The target is a glyoxalase from Cytophagales, possibly a single domain of it: MNNESRQMPDRPVVDTRPTAVSVAEQFQNQTLRPVLKLLDAGLMTYWLHHLPKRKTPFERFTKPEKLAHIERAIRDDTKLRLTLVGMVLGQFTPEEWAIFTANESELTRRLLTLLIQRLQSHIDT

The starting design is a 65-residue minibinder: MIEERTEQDIRDVMGAFRWEIAKHQAKIRRGEGTALVRRTLRIFQNGHDAAARLLATLQARRAAQ

A model of the two together, with the target as the first chain:
């Protein structure tokens, strides 16, 4: 029987979800996202200026093709990837640098995801 | 990933930043130093310095092994 069928309903349980966020999640929200917003046009300009020559120019790709190409290029082209990462790291304060280096594996992974998403956000806007 | 970078990869990135810095400095010398050109130059200078810090960190780790 559903107690909502009009006996005394159970009281709502207090929200038990954690209120604390990890150091990495806090850094992502307080540093990585604002830095990527600051760099936004510069990242896109660099991307467009350093596209490899192709039979089909990037600007003629369909939207799904553009999104896939951005992700593949960042994952596969080490020089491009490290250059974009370097642009982000170049904006860090000494305190932010210390946090990043102490959590490098997870924060690098989060940064790459955010870089891809930032560049993809420019597609067909 | 940064964790999987080699010393040569970081040097190549520094070279890319030096190339862009030189191009933008040349634009400024020619009187083409718009606000965008100057802001972009600063972004690449900061990126170069960050890459140099990564290289120094890698070299320190290797010396400690």
């Amino acid at each position: 029987m559903n107690n909502e069928s009009r006996q005394m309903p159970d009281r709502p349980v207090v929200d038990t979800r954690p209120t604390a966020v990890s150091v990495a999640e806090q850094f992502q929200n307080q540093t990585l996202r604002p830095v990527l917003k600051l760099l936004d046009a510069g990242l896109m300009t660099y991307w467009l200026h350093h596209l490899p020559k192709r039979k089909t120019p990037f600007e003629r790709f369909t939207k799904p093709e553009k999104l896939a190409h951005i992700e593949r290029a960042i994952r596969d082209d080490t020089k491009l990837r490290l250059t974009l990462v370097g642009m982000v790291l170049g904006q860090f304060t000494p305190e932010e640098w210390a946090i990043f280096t102490a959590n490098e594996s997870e924060l690098t992974r989060r940064l790459l995801t955010l870089l891809i998403q930032r560049l993809q956000s420019h597609i067909d806007t | 990933m940064i964790e999987e970078r080699t010393e040569q990869d970081i040097r190549d990135v520094m070279g890319a930043f030096r190339w862009e810095i030189a191009k933008h400095q040349a634009k400024i010398r020619r009187g083409e130093g718009t606000a965008l050109v100057r802001r972009t130059l600063r972004i690449f200078q900061n990126g170069h310095d960050a890459a140099a810090r990564l290289l120094a960190t890698l070299q320190a780790r290797r010396a400690a092994q």

The site is a helical surface of the target. The binder's first helix sets Val13 and Phe17 against target Leu82, Thr83, Gly86 and Met87, while its second helix runs from target Leu39 and Tyr46 across to Leu89, Gly90 and Trp97. Its N-terminal loop reaches target Phe100 and Glu104. All structures and binding changes here are computed, and none has been checked by measurement. Each mutant is made from the baseline, the best design up to that point, and compared with it.

The first mutant combines Val13 to Tyr, Ala16 to Thr and Ala50 to Trp. Val13 rests on target Leu82 and Thr83, Ala16 grazes target Lys79 and Thr83, and Ala50 meets target Leu89. With these replacements, the binder is predicted to hold the target far less firmly. No reliable bound structure emerges. All three side chains grow, so crowding is plausible, but none can be singled out.

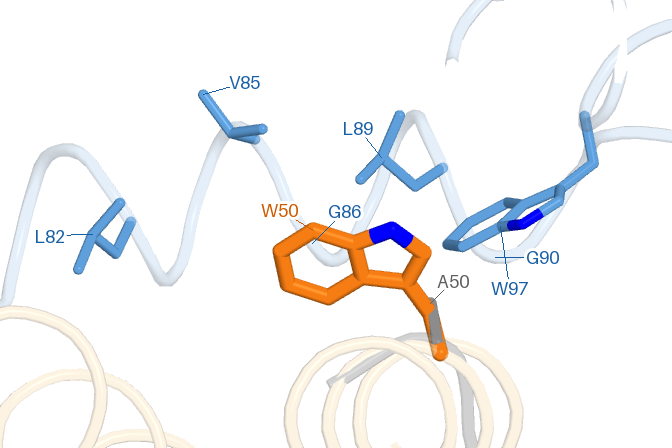
Ala50 to Trp, laid onto the earlier pose near target Gly86, Leu89, Gly90 and Trp97, with the old side chain gray, the new one orange and target residues blue. Throughout, dashed lines are the polar contacts of just the one model drawn; the text follows the consensus of the predictions, so the two can differ.

Glu3 to Pro, Asn46 to Arg and Ala50 to Thr come together. Glu3 skims target Glu104, Asn46 lies on target Gly90, and Ala50 on target Leu89. In a word, the prediction is worse, and by a wide margin. The binder cannot be placed with confidence, so contacts offer no explanation.

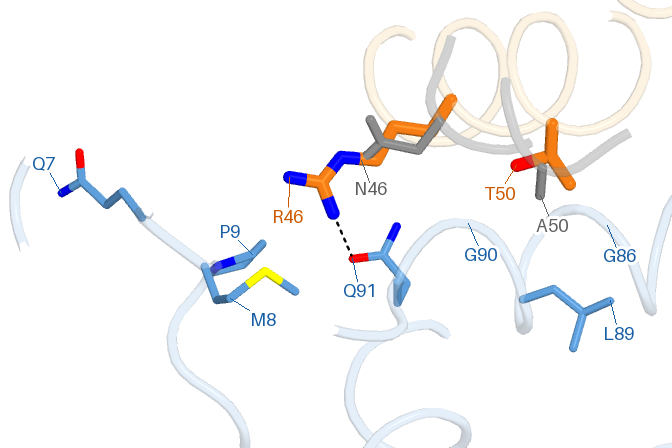
Asn46 to Arg and Ala50 to Thr, with target Gly86, Leu89, Gly90 and Gln91.

Ile2 to Thr changes a loop residue that leans on target Phe100 and Glu104. The modeled complex suggests that this loosens binding. Thr2 keeps no stable contact, probably because a smaller, more polar side chain covers the target's aromatic ring poorly.

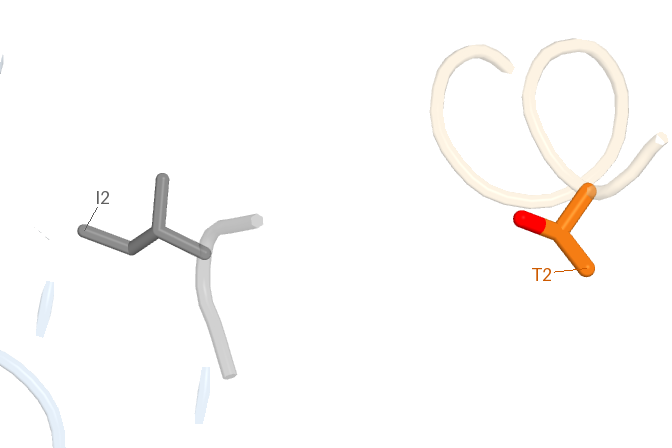
Ile2 to Thr, with the old binder laid onto the new pose and no target residue close enough to draw.

Phe44 to Leu removes a ring that touches target Tyr46 and Met87. Compared with the baseline, this mutant shows essentially no change in predicted affinity. Leu44 has no lasting contact, while binder Val13 picks up target Lys79. Either the ring contributes little or the new contact offsets its loss. The starting design remains the baseline.

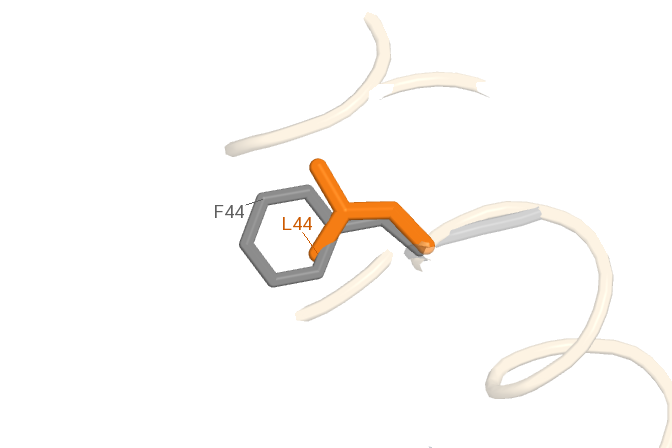
Phe44 to Leu, with the old binder laid onto the new pose and no target residue within drawing range.

Thr40 to Leu alters a second-helix residue with no consistent target contact. With this replacement, the binder is predicted to hold the target far more firmly, and the mutant becomes the baseline. Leu40 only brushes target Gly42 and Thr45, which hardly explains so large a gain. Leucine favors a helix more than threonine does, so it may steady the binder as well as extend its nonpolar surface.

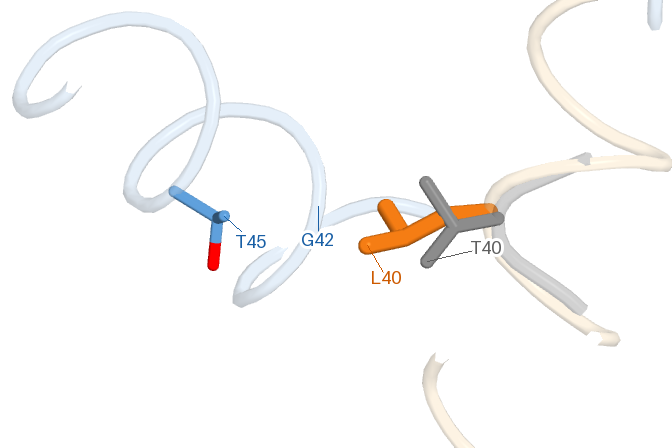
Thr40 to Leu, with target Gly42 and Thr45.

Trp19 to Glu affects a first-helix residue that has no regular partner on the target. The computed result, in a word, is neutral, and Trp19 stays. Glu19 finds no partner either, which suggests that the position lies outside this baseline's interface.

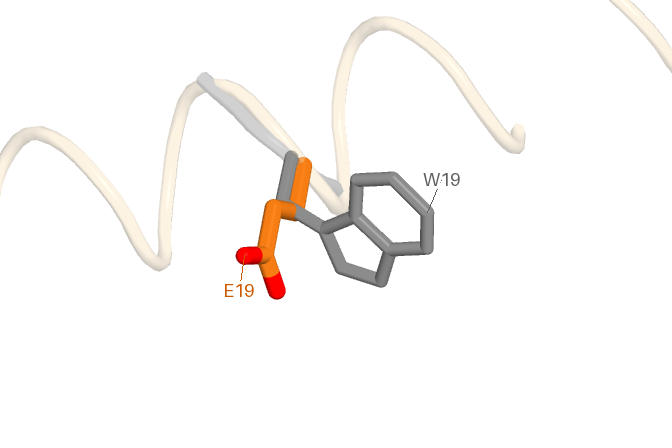
Trp19 to Glu, with no target residue near enough to show.

Glu20 to Met replaces a side chain that lies against target Tyr46 and hydrogen-bonds to target His50. The model suggests tighter binding, and Met20 is carried forward. It sits against target Tyr46 and His49, where a flexible nonpolar chain may suit the rings better than a charge that is costly to strip of water. Binder Ala16, Trp19 and Leu40 gain contacts with target Tyr46, His49 and Ala41, respectively, while binder Ile43 leaves target Met87 and binder Phe44 leaves target Tyr46.

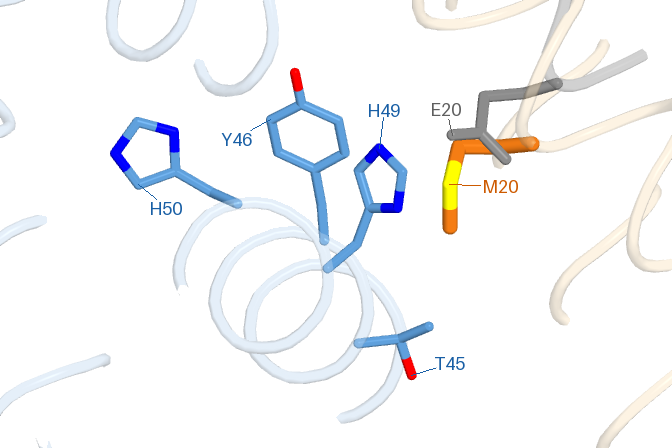
Glu20 to Met, with target Thr45, Tyr46, His49 and His50.

Trp19 to Glu returns on this baseline, where the tryptophan touches target His49. The mutant shows about the same predicted affinity and is not kept. Glu19 hydrogen-bonds to target His49 and forms a salt bridge with target Lys53, apparently an even trade for the ring contact.

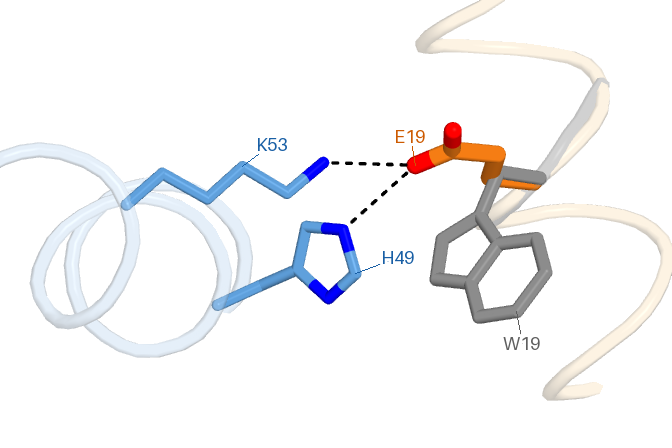
Trp19 to Glu, with target His49 and Lys53.

Another mutant joins Ile2 to Leu, Val13 to Ala and Ala50 to Phe. Ile2 now meets target Val85, Val13 target Leu82 and Thr83, and Ala50 target Leu89. With these replacements, the binder is expected to grip much less firmly. Leu2 grazes target Glu104, Ala13 keeps the valine's partners, and Phe50 spreads over target Gly86, Leu89, Gly90 and Trp97. However, binder Asn46 and Leu54 lose target Gly90 and Leu89, respectively, and binder Arg5 loses its salt bridge to target Glu104. The ring may prop the second helix away, though its effect is not isolated.

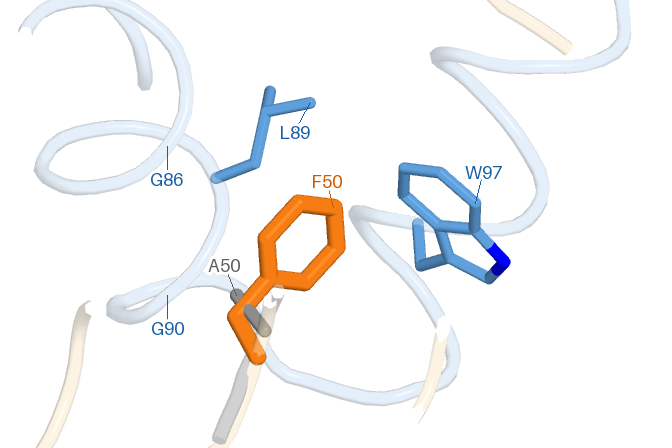
Ala50 to Phe, with target Gly86, Leu89, Gly90 and Trp97.

Ile2 to Gln, Phe17 to Gly and Ile43 to Phe are tried together. Ile2 contacts target Val85, Phe17 covers target Thr83, Gly86 and Met87, and Ile43 touches target Leu39. The one-word summary of the prediction is worse, and greatly so. There is no dependable pose to inspect. Glycine both removes a central ring and tends to destabilize a helix, but the other replacements may share the cost.

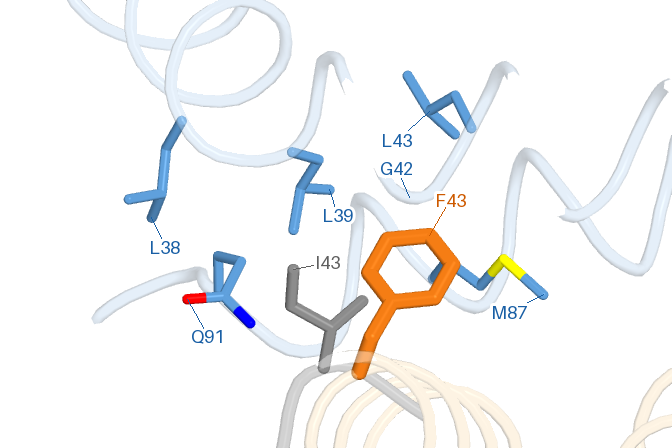
Ile43 to Phe, with target Leu38, Leu39, Gly42, Leu43, Met87 and Gln91.

Leu54 to Ile moves the branch point of a side chain seated on target Leu89 and Trp97. The modeled complex suggests that binding is about unchanged, and Leu54 stays. Ile54 reaches the same residues more lightly, so this spot seems to tolerate some variation in nonpolar shape.

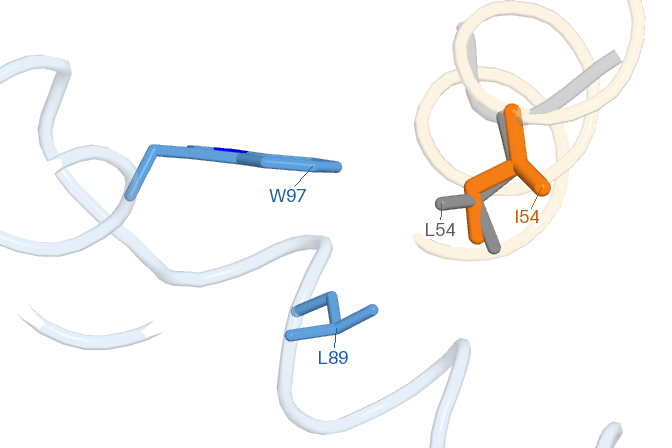
Leu54 to Ile, with target Leu89 and Trp97.

The next mutant carries Ile2 to Leu, Arg5 to Tyr and Ile43 to Gln. Ile2 touches target Val85, Arg5 forms a salt bridge with target Glu104, and Ile43 rests on target Leu39. Relative to the baseline, it shows a gain in predicted affinity, and all three replacements are kept. The Leu2 backbone hydrogen-bonds to target Glu104, Tyr5 lies on target Thr78 and Leu82 and hydrogen-bonds to target Arg81, and Gln43 retains target Leu39. Binder Met1, Val13 and Ala50 add target Thr108, Lys79 and Trp97, respectively. A better-seated loop is a plausible reason, but the credit belongs to the set.

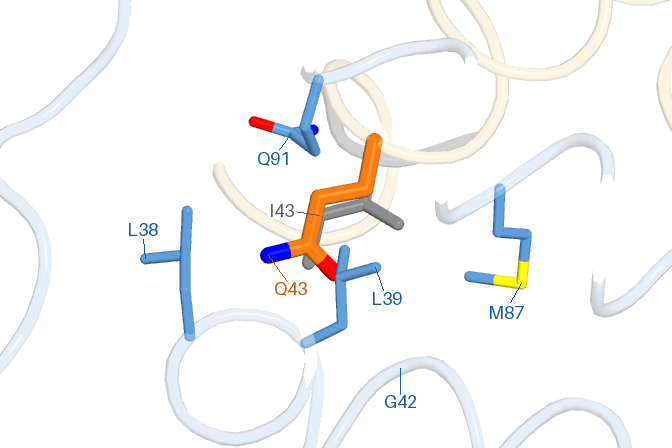
Ile43 to Gln, with target Leu38, Leu39, Gly42, Met87 and Gln91.

Leu2 to Lys, Phe17 to Leu and Met20 to Asn follow. Leu2 bonds through its backbone to target Glu104, Phe17 spans target Thr83, Gly86 and Met87, and Met20 meets target Tyr46 and His49. With this set, the binder is predicted to hold on far less firmly. Lys2 just reaches target Glu104 and Ser105, Leu17 keeps only target Thr83, and Asn20 hydrogen-bonds to target His49. Binder Met1 and Tyr5 shed contacts, although binder Glu3 gains a salt bridge to target Arg81 and binder Phe44 regains target Tyr46. Reduced nonpolar coverage by the first helix probably contributes.

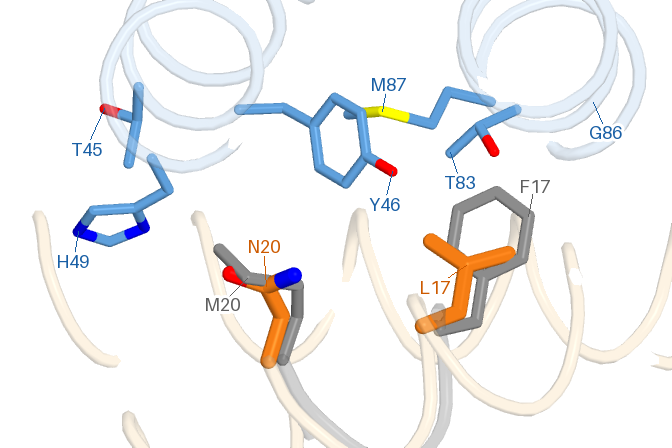
Phe17 to Leu and Met20 to Asn, with target Tyr46, His49, Thr83, Gly86 and Met87.

Ala50 to His, made alone, replaces a methyl group lying against target Leu89 and Trp97. Put in a word, the computed outcome is worse. Binder His50 keeps those partners and adds target Gly90, but binder Met1 loses target Phe100 and Thr108, and binder Asp9 loses target Thr78. Extra bulk here seems to shift the binder at the expense of distant contacts.

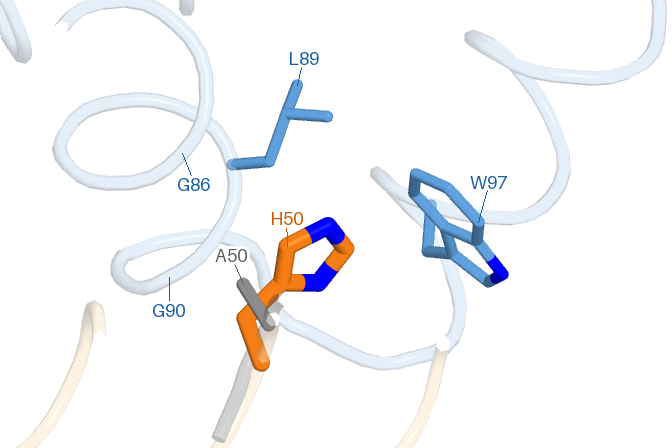
Ala50 to His, with target Gly86, Leu89, Gly90 and Trp97.

Met1 to Phe changes a residue that contacts target Phe100, Glu104 and Thr108, with a backbone hydrogen bond to that glutamate. The model suggests no real change in binding, so Met1 stays. Phe1 adds target Leu82 and Val85 but lacks the hydrogen bond, and the two effects may cancel.

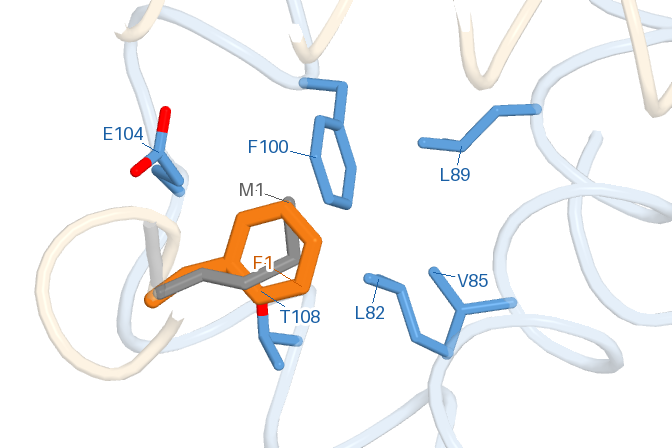
Met1 to Phe, with target Leu82, Val85, Phe100, Glu104 and Thr108.

Tyr5 to Phe takes the hydroxyl from a residue that rests on target Thr78 and Leu82 and hydrogen-bonds to target Arg81. Against the baseline, the mutant shows about equal predicted affinity, and Tyr5 is retained. Phe5 preserves the ring contacts without the hydrogen bond. Binder Ile10 gains target Leu82, binder Ala50 gains target Gly86, and binder Asp12 pairs with target Lys79, while binder Asp9 leaves target Thr78. The hydroxyl appears dispensable.

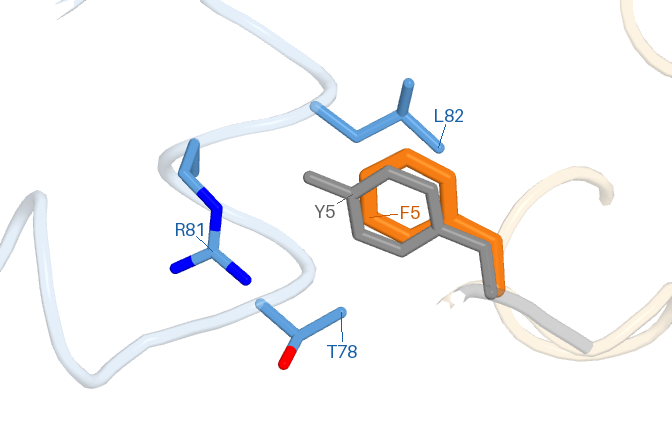
Tyr5 to Phe, with target Thr78, Arg81 and Leu82.

Tyr5 to Asn, His24 to Gln and Ala50 to Leu are combined. Tyr5 engages target Thr78, Arg81 and Leu82, His24 skims target Thr45, and Ala50 meets target Leu89 and Trp97. With these replacements, the binder's predicted hold is much weaker. Asn5 and Gln24 make no stable contact, and Leu50 adds target Gly90. Binder Met20 gains target Thr45, but binder Met1 loses its packing against target Phe100 and Glu104, and binder Asp9 loses target Thr78. The losses resemble those of Ala50 to His, though the missing ring at position 5 may also matter.

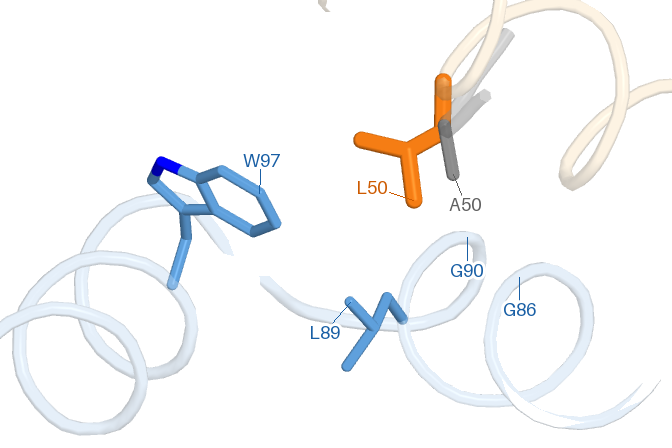
Ala50 to Leu, with target Gly86, Leu89, Gly90 and Trp97.

The best design carries Ile2 to Leu, Arg5 to Tyr, Glu20 to Met, Thr40 to Leu and Ile43 to Gln. Its interface is modeled with confidence, and it is predicted to bind far better than the start: MLEEYTEQDIRDVMGAFRWMIAKHQAKIRRGEGTALVRRLLRQFQNGHDAAARLLATLQARRAAQ

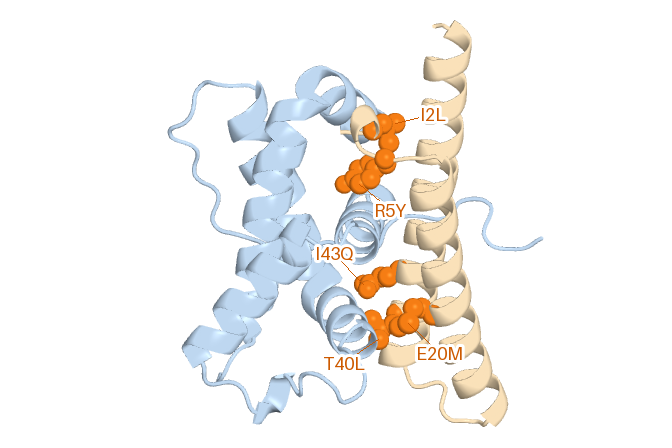
The whole final complex, with the target pale blue, the binder pale orange and side chains that differ from the start as orange spheres.

The predictions favor nonpolar coverage of the target helix running from Ala41 to His49. Binder Leu40 and Met20 have the clearest support, since each improves predicted binding on its own. In the middle of the site, the favored design keeps Val13 and Phe17 over target Leu82, Thr83, Gly86 and Met87, although these are only ever replaced in combinations. Against target Leu89 and Trp97, the models prefer a small alanine at binder position 50 and accept leucine or isoleucine at 54. In the binder's loop they favor methionine or phenylalanine at 1, a nonpolar residue at 2 and probably an aromatic ring at 5, whose gain comes jointly with Leu2 and Gln43. Binder positions 19 and 44 tolerate the replacements tried.

The predictions argue against enlarging binder Ala50 or placing threonine at position 2 and, less directly, against shrinking Phe17 or putting short polar side chains at 5 and 20. They also give no reason to chase local contacts alone, because a side chain that touches more of this target can cost the binder contacts elsewhere.